# Single substitutions in a nanobody against a PqqD family protein

The target is a PqqD family protein from a Lentisphaerota bacterium.

Target sequence: MDIHYQRQVGVAARDVAGSCLLIPAGASARSVFTLNPTANHLWELLAEPQSADMLAQSLAESYRIGIDRARRDVAIFLSEMQARGLIKATPENGVASGAQKG

Starting nanobody sequence: QVKLQESGGGLVQPGESLTLSCAVSVRTLDNPGDGWYRQAPGKQREMVASITTDGTADYLDSVKGRFTVSRDNTKNTVKLQMNSLKPEDTAIYYCNAEMSGRFLSISYWGQGTQVTVSS

Folding the sequences together gives this model.
């Protein structure tokens, strides 16, 4: 079963003073997220559906790191982003899932 | 999910005191510090007080000596003791917590509590 991830609907992105800020949709903006450079790279890829392996391959190539480290970094990144509702998982049948894997 | 809830605002006379409290639901990331901000109508939000995890506090010059920020790590609360209140302290007061993960830095804000000092 191949899970793809993509940006959550309604998350605004801003480039402020060289930082990438994400502002999720809601009645009021009560949290503001700042992405580090690695997270911003992965966020840009998530404009299109991506599997964890696709993200890890891109990260390993762009940052010249080993694939096993890239897989671990991507897993942590996806976990942090899902926990904050900034991305969604899309199972093989295209149905978005709000559930997070522990 | 981290949630901030302010309480303790109200209407007071000049020279009176108020204590604001902010309940922080959970701290699951590295937390460099918490703060209190205020915003008067038509003005930009400004920092009033900040406090680090080790207890180092910093204050807006106009409130030094009158306001005291403190943390209770056991109860996950941040308090702002406001003494000798003046009409110019009238504003909505917001609690803020900064938290950092490996890939994200997160700024959380409360809904705000109104403080009104009548003239």
């Amino acid at each position: 079963m191949d899970i793809h991830y993509q940006r959550q609907v309604g998350v605004a992105a801003r480039d402020v003073a060289g930082s990438c800020l994400l502002i999720p949709a809601g009645a009021s903006a009560r949290s503001v997220f700042t992405l580090n450079p690695t997270a911003n790279h992965l966020w840009e890829l998530l404009a299109e559906p991506q599997s964890a392996d696709m993200l890890a391959q891109s990260l390993a190539e762009s940052y010249r790191i080993g694939i096993d480290r890239a897989r671990r970094d991507v897993a942590i990144f996806l976990s942090e982003m899902q926990a904050r509702g900034l991305i969604k998982a899309t199972p093989e049948n295209g149905v978005a899932s709000g559930a997070q894997k522990g | 999910q981290v949630k901030l809830q302010e309480s303790g605002g109200g209407l007071v006379q000049p020279g009176e005191s108020l204590t604001l409290s902010c309940a922080v639901s959970v701290r699951t990331l590295d937390n460099p510090g918490d703060g209190w901000y205020r915003q008067a109508p038509g003005k930009q939000r400004e920092m009033v007080a900040s406090i680090t995890t080790d207890g180092t506090a910093d204050y807006l010059d106009s409130v030094k000596g009158r306001f005291t920020v403190s943390r209770d790590n056991t109860k996950n609360t941040v308090k702002l003791q406001m003494n000798s209140l003046k009409p110019e302290d009238t504003a909505i007061y917001y609690c803020n917590a900064e938290m950092s993960g490996r890939f994200l830095s997160i700024s959380y804000w409360g809904q705000g509590t109104q403080v009104t000092v009548s003239s």

Both chains are numbered sequentially from the first residue shown. The structures are computed models, and every change in binding given here is likewise a prediction, not a measurement.

## 1. Glycine 101 to leucine

The first trial changes glycine 101 to leucine. Gly101 lies in CDR3 of the binder and, having no side chain, makes only marginal contact with Glu80 on a helix of the target.

One would expect the leucine 101 variant, compared with the starting design, to bind the target more tightly. It becomes the incumbent.

In the model, Leu101 packs against target Glu80. Elsewhere, binder Leu104 loses its packing on target Leu35, and binder Arg102 comes close to target Arg69, a pairing of like charges. The gain probably comes from the larger side chain covering surface that glycine leaves open, and it seems to outweigh these costs.

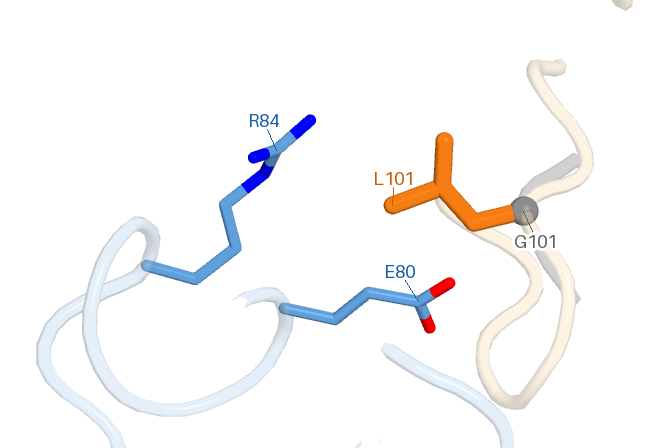
Close-up of glycine 101 to leucine, with the old side chain in gray, the new one in orange and target residues Glu80 and Arg84 in blue. The close-ups each come from a single predicted structure, whose polar contacts are dashed; the text follows the consensus of the predictions, so the two can differ.

## 2. Serine 107 to aspartate

The incumbent now carries Leu101. This trial changes serine 107, near the end of CDR3, to aspartate. The backbone of Ser107 hydrogen-bonds to the backbone of target Val32, on a strand; its side chain has no listed role.

Were the binder to take on aspartate 107, the predicted result would be no real change in binding. The incumbent stays as it is.

Asp107 keeps the same backbone hydrogen bond to Val32 and adds no other contact. The likely reason for the flat result is that the one interaction at this position belongs to the backbone, which the substitution leaves in place.

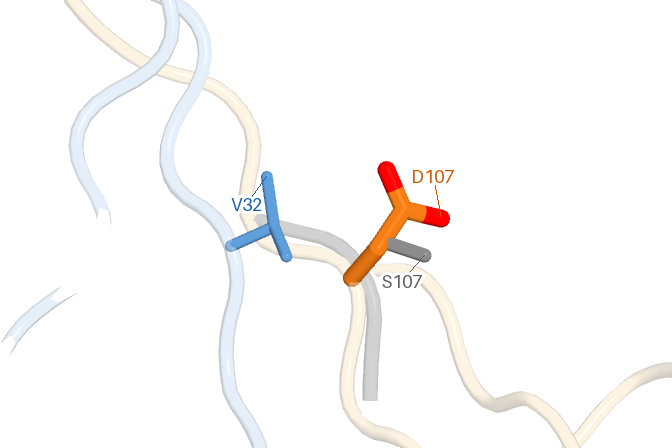
Close-up of serine 107 to aspartate, with target residue Val32 drawn.

## 3. Serine 105 to threonine

Serine 105, also in CDR3, is changed to threonine. Like Ser107, it meets the target through its backbone, here in a hydrogen bond with the backbone of target Thr34 on the same strand.

Threonine 105 is likely, relative to the incumbent, close to neutral for binding the target, and it is not carried forward.

The backbone bond to Thr34 is still present in the model and nothing is added to it. Threonine is only one methyl group larger than serine and is also polar, so a small effect is unsurprising.

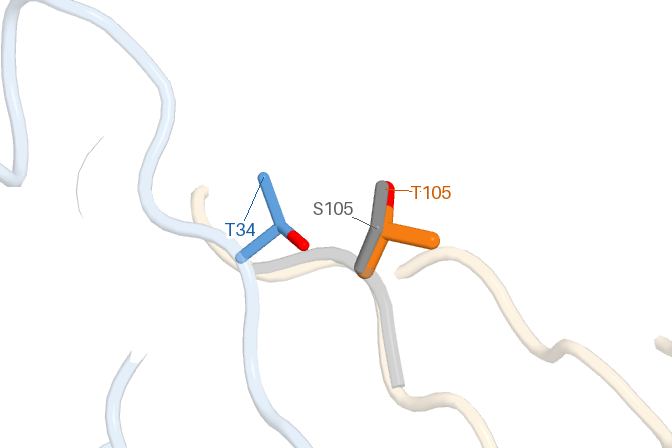
Close-up of serine 105 to threonine, with target residue Thr34 drawn.

## 4. Phenylalanine 103 to alanine

Phenylalanine 103 sits in the middle of CDR3 and is changed to alanine. Its side chain packs among target residues Thr38, Ala39, Asp73, Ile76, Phe77 and Glu80. Its backbone hydrogen-bonds to the backbone of Asn36 and also to Glu80.

The alanine 103 variant is predicted to show much weaker binding than the incumbent, which is retained.

The variant's modelled complex is too uncertain for any new contacts to be read from it. A plausible reason is the loss of the large aromatic side chain: alanine is nonpolar too, but far too small to fill the same space.

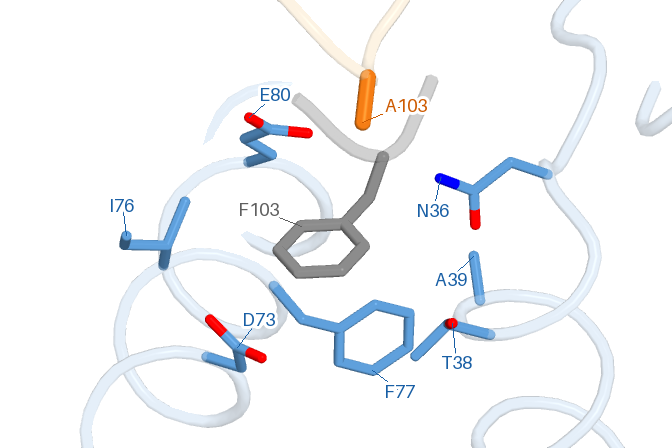
Close-up of phenylalanine 103 to alanine, the variant laid onto the earlier design's pose, with target residues Asn36, Thr38, Ala39, Asp73, Ile76, Phe77 and Glu80 drawn.

## 5. Leucine 104 to phenylalanine

The next CDR3 residue, leucine 104, is changed to phenylalanine. In the incumbent, Leu104 packs on Glu80 and Met81 of the target, and its backbone hydrogen-bonds to Glu80.

Predicted effect on affinity, phenylalanine 104: none to speak of. The incumbent is unchanged.

The contacts do shift. Phe104 packs on Phe33, Leu35, Glu80, Met81 and Arg84, a wider set than leucine reaches. In exchange, the backbone hydrogen bonds from binder residues 102, 103 and 104 to Glu80 disappear, and Arg102 is no longer close to target Arg69. The broader packing of the larger side chain may simply be offset by the lost hydrogen bonds.

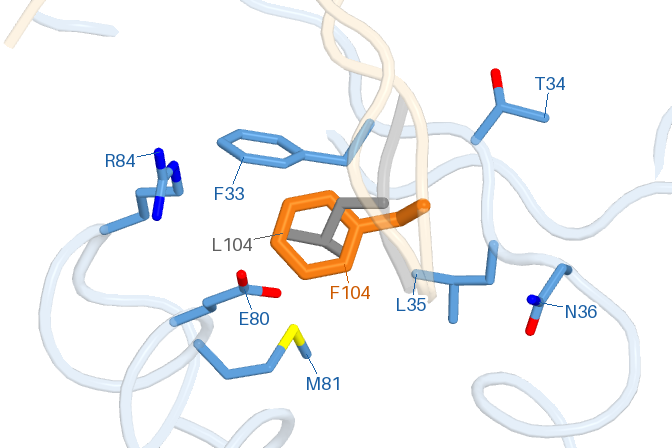
Close-up of leucine 104 to phenylalanine, with target residues Phe33, Thr34, Leu35, Asn36, Glu80, Met81 and Arg84 drawn.

## 6. Leucine 101 to asparagine

This trial returns to position 101, where the incumbent's leucine packs on target Glu80, and changes it to asparagine.

Predicted summary for asparagine 101: a large setback. Leu101 is kept.

Asn101 has only slight contact with target Ile76 and Glu80. Nearby, Arg102 loses its packing on Ile76, and the backbones of Arg102 and Phe103 lose their hydrogen bonds to Glu80. Asparagine is shorter and more polar than leucine, which probably makes it a poor replacement for a packing side chain.

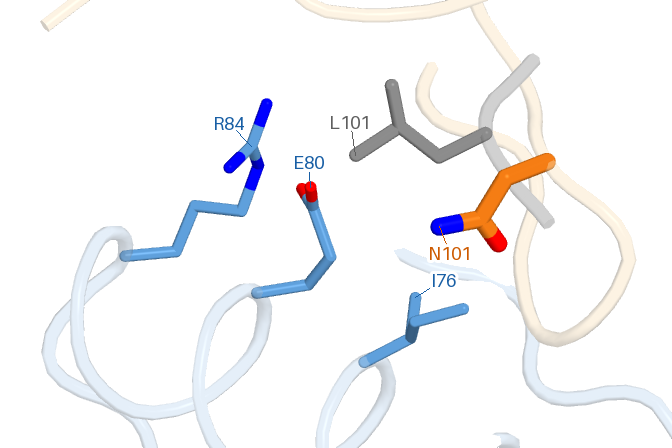
Close-up of leucine 101 to asparagine, with target residues Ile76, Glu80 and Arg84 drawn.

## 7. Phenylalanine 103 to arginine

Phenylalanine 103 is now changed to arginine. The residue being replaced packs on Thr38, Ala39, Asp73, Ile76, Phe77 and Glu80 of the target, with backbone hydrogen bonds to Asn36 and Glu80.

One would expect the arginine 103 variant, compared with the incumbent, to bind the target far more weakly. It is set aside.

Again the model gives no dependable placement, so the new contacts are unknown. Arginine is long, so size alone is an unlikely culprit. Its charge is probably ill suited to a site that includes Ala39, Ile76 and Phe77, even with the acidic Asp73 and Glu80 close by.

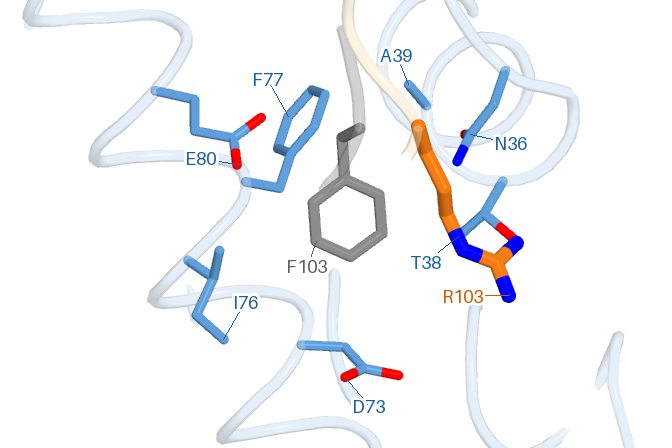
Close-up of phenylalanine 103 to arginine, the variant laid onto the earlier design's pose, with target residues Asn36, Thr38, Ala39, Asp73, Ile76, Phe77 and Glu80 drawn.

## 8. Arginine 102 to serine

Arginine 102, between Leu101 and Phe103 in CDR3, is changed to serine. Its side chain packs on target Ile76 and lies near the like-charged Arg69, while its backbone hydrogen-bonds to Asn36 and Glu80. In the starting model it also forms a salt bridge with target Asp73.

Were the binder to take on serine 102, the predicted result would be a severe loss of binding. Arg102 remains in the incumbent.

No trustworthy arrangement of the variant emerges, so its contacts cannot be compared. Serine is short and uncharged; it probably can neither cover Ile76 as arginine does nor pair with Asp73.

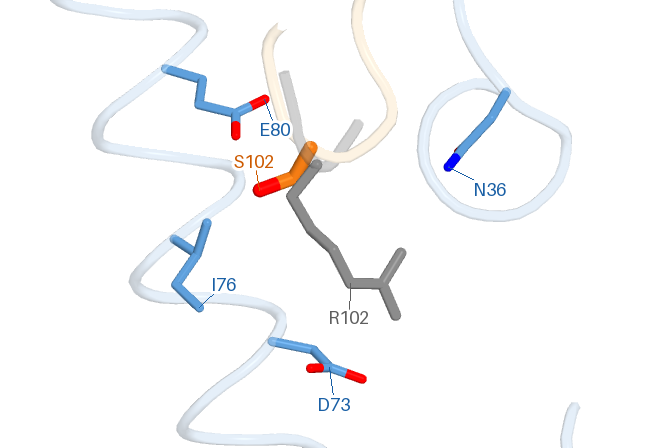
Close-up of arginine 102 to serine, the variant laid onto the earlier design's pose, with target residues Asn36, Asp73, Ile76 and Glu80 drawn.

## 9. Serine 107 to histidine

Position 107 is tried with histidine in place of serine. As before, the incumbent's Ser107 offers the target only a backbone hydrogen bond to the backbone of Val32.

Histidine 107 is likely, relative to the incumbent, detrimental to binding the target, and serine stays.

The model nonetheless shows more contacts: the backbone bond to Val32 persists, and the histidine side chain packs on Val32 and hydrogen-bonds to Thr34. The contacts therefore do not explain the decline. Histidine is bulkier than either serine or aspartate, and that bulk may carry a cost the contacts do not reveal.

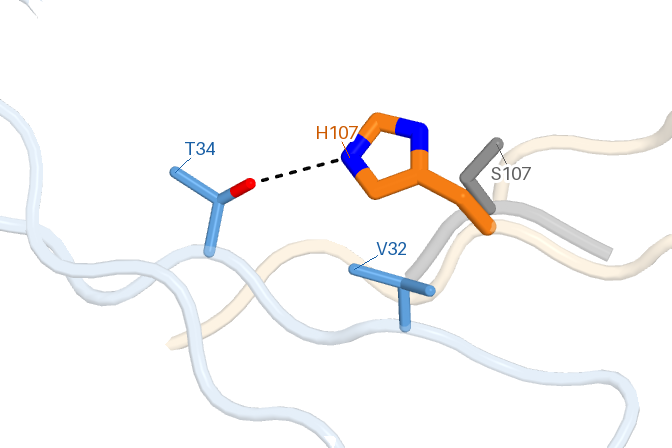
Close-up of serine 107 to histidine, with target residues Val32 and Thr34 drawn.

## 10. Phenylalanine 103 to asparagine

Phenylalanine 103 is changed to asparagine, putting a polar, uncharged side chain where the aromatic ring packs against the target's Thr38, Ala39, Asp73, Ile76, Phe77 and Glu80.

The asparagine 103 variant is predicted to show far weaker binding than the incumbent, which is retained.

The modelled pose is not reliable enough to assign contacts. Asparagine is both smaller and more polar than phenylalanine, and so probably a poor substitute for its packing.

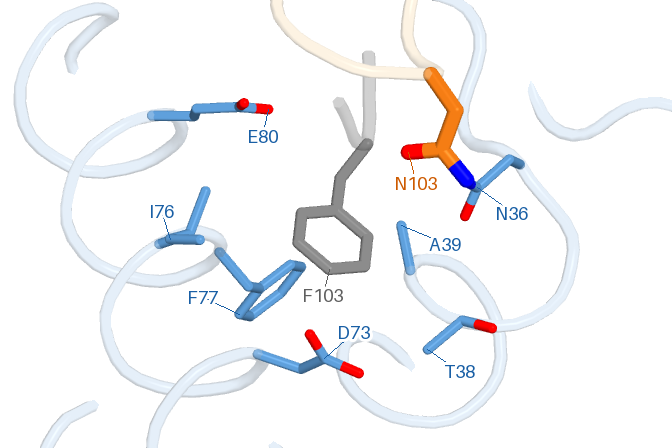
Close-up of phenylalanine 103 to asparagine, the variant laid onto the earlier design's pose, with target residues Asn36, Thr38, Ala39, Asp73, Ile76, Phe77 and Glu80 drawn.

## 11. Leucine 101 to tyrosine

Leucine 101, packed on target Glu80, is changed to tyrosine, which is larger and aromatic and carries a hydroxyl group.

Predicted effect on affinity, tyrosine 101: detrimental. The incumbent keeps leucine.

Tyr101 still packs on Glu80, and it adds packing and a hydrogen bond to target Arg84. Meanwhile, binder Leu104 loses its packing on Met81. That loss may contribute, with the larger ring perhaps disturbing its neighbor, but the contacts alone do not settle why the variant falls behind.

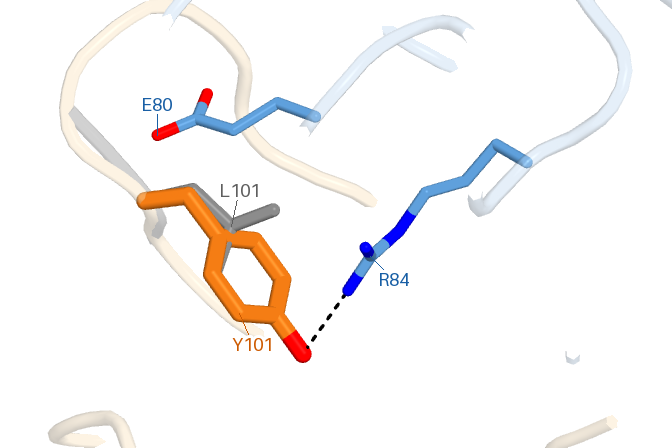
Close-up of leucine 101 to tyrosine, with target residues Glu80 and Arg84 drawn.

## 12. Methionine 99 to glutamine

Methionine 99, toward the start of CDR3, is changed to glutamine. In the incumbent, Met99 has little more than glancing contact with target Arg84.

Predicted summary for glutamine 99: an improvement. The substitution is carried forward, and the incumbent now holds both Leu101 and Gln99.

Gln99 forms a hydrogen bond with Arg84. A polar side chain is probably a better partner for the charged arginine than methionine, which has little to offer it beyond packing.

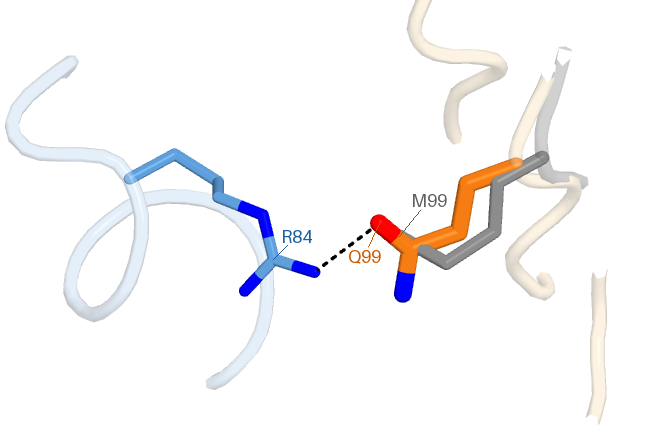
Close-up of methionine 99 to glutamine, with target residue Arg84 drawn.

## 13. Phenylalanine 103 to alanine, with glutamine 99 present

The alanine substitution at position 103 is repeated on the new incumbent. Phe103 has the same surroundings as before: side-chain packing on Thr38, Ala39, Asp73, Ile76, Phe77 and Glu80, and backbone hydrogen bonds to Asn36 and Glu80.

One would expect this alanine 103 variant, compared with the incumbent, to bind the target far more weakly. Phe103 is kept.

The complex once more lacks a dependable modelled pose. Gln99 evidently does not compensate in the prediction, and the small size of alanine remains the likeliest reason.

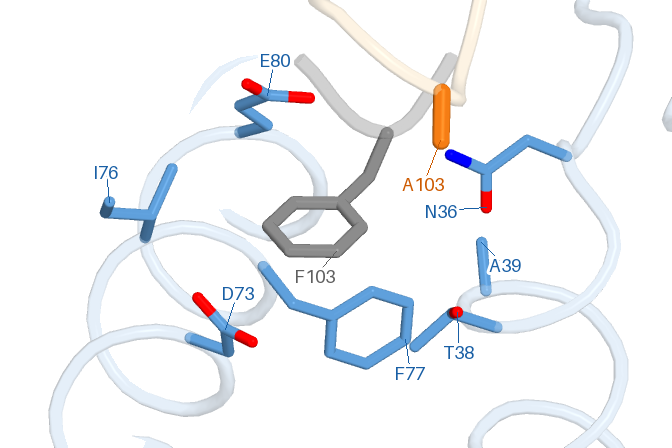
Close-up of phenylalanine 103 to alanine, the variant laid onto the earlier design's pose, with target residues Asn36, Thr38, Ala39, Asp73, Ile76, Phe77 and Glu80 drawn.

## 14. Serine 107 to aspartate, with glutamine 99 present

Aspartate is also tried again at position 107, where serine contributes its backbone hydrogen bond to the backbone of target Val32.

Were the binder to take on aspartate 107 in this setting, the predicted result would be essentially no change in binding. The incumbent stands.

The bond to Val32 is preserved and no side-chain contact appears, consistent with a position that works mainly through its backbone.

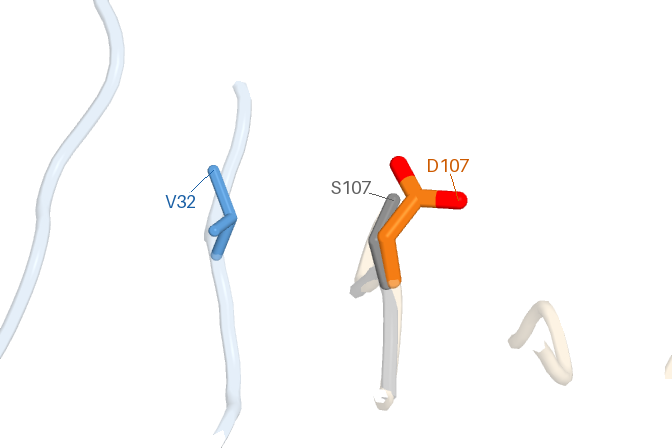
Close-up of serine 107 to aspartate, with target residue Val32 drawn.

## 15. Alanine 57 to isoleucine

This trial moves to CDR2, changing alanine 57 to isoleucine. Ala57 has no steady contact with the target.

Isoleucine 57 is likely, relative to the incumbent, detrimental to binding the target, and alanine is retained.

The larger, nonpolar side chain finds no steady contact either, so the interface offers no explanation for the predicted decline.

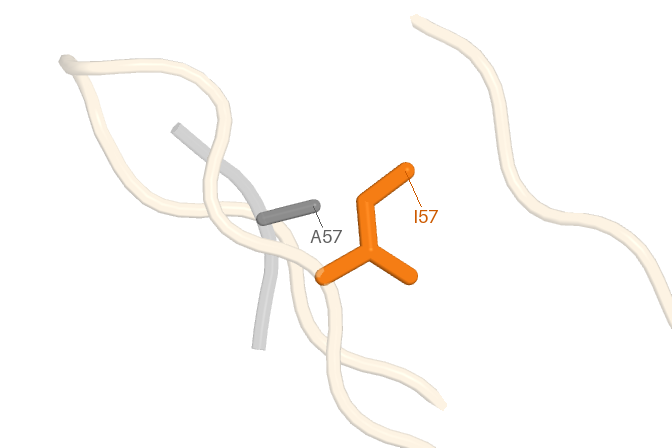
Close-up of alanine 57 to isoleucine, with no target residue close enough to be drawn.

## 16. Phenylalanine 103 to proline

Phenylalanine 103 is changed to proline, again replacing the side chain that packs on Thr38, Ala39, Asp73, Ile76, Phe77 and Glu80 and the residue whose backbone bonds to Asn36 and Glu80.

The proline 103 variant is predicted to show far weaker binding than the incumbent, which is unchanged.

No credible pose is available for the variant. Proline is nonpolar, but it is smaller than phenylalanine and lacks an aromatic ring, so it probably cannot replace the lost packing.

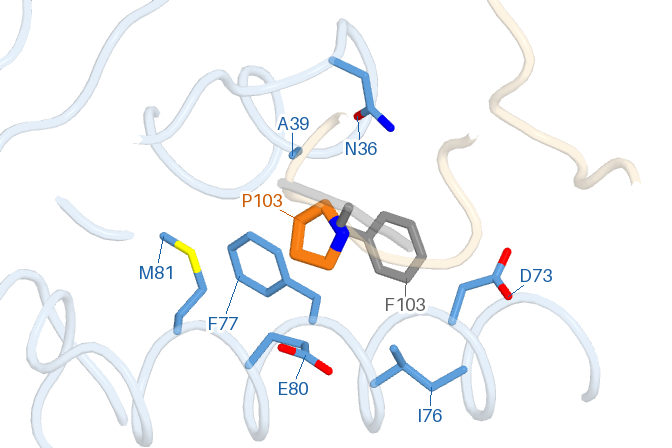
Close-up of phenylalanine 103 to proline, the variant laid onto the earlier design's pose, with target residues Asn36, Ala39, Asp73, Ile76, Phe77, Glu80 and Met81 drawn.

## The final design

The best design overall is the starting nanobody with glycine 101 changed to leucine and methionine 99 changed to glutamine. Its predicted gain over the start is large, though its modelled interface earns only moderate confidence.

Final nanobody sequence: QVKLQESGGGLVQPGESLTLSCAVSVRTLDNPGDGWYRQAPGKQREMVASITTDGTADYLDSVKGRFTVSRDNTKNTVKLQMNSLKPEDTAIYYCNAEQSLRFLSISYWGQGTQVTVSS

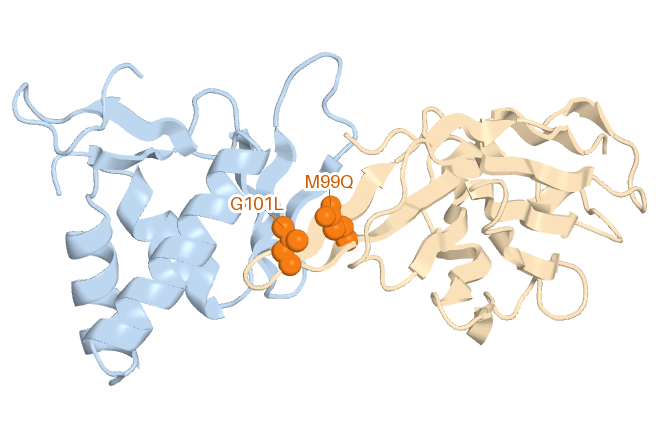
The whole final complex, with the target in pale blue, the binder in pale orange and the side chains that differ from the start as orange spheres.

## What this target wants from a binder

The predictions favor a CDR3 that runs along the target strand from Arg30 to Asn36 while its middle packs against the helix containing Asp73, Ile76, Phe77 and Glu80. Position 103 is the clearest anchor. It calls for a large aromatic side chain, and alanine, asparagine, arginine and proline are all predicted to be severely damaging there. Beside it, Arg102 is best kept: serine, the only alternative tried, is predicted to fare very badly.

Position 101 favors a medium-sized nonpolar side chain. Leucine is predicted to outperform glycine, asparagine and tyrosine, even though tyrosine makes more contacts. At position 99, a polar side chain able to hydrogen-bond with Arg84 is preferred to methionine. Position 104 accepts leucine or phenylalanine about equally.

Positions 105 and 107 contribute mainly through their backbones. Threonine at 105 and aspartate at 107 are tolerated without benefit, while the bulkier histidine at 107 is best avoided. Away from the contacts, isoleucine at 57 is also unfavorable, for reasons the model does not show. Ile106, Tyr108, Trp109 and Gln111 touch the target too, but they were never varied, so their importance remains open.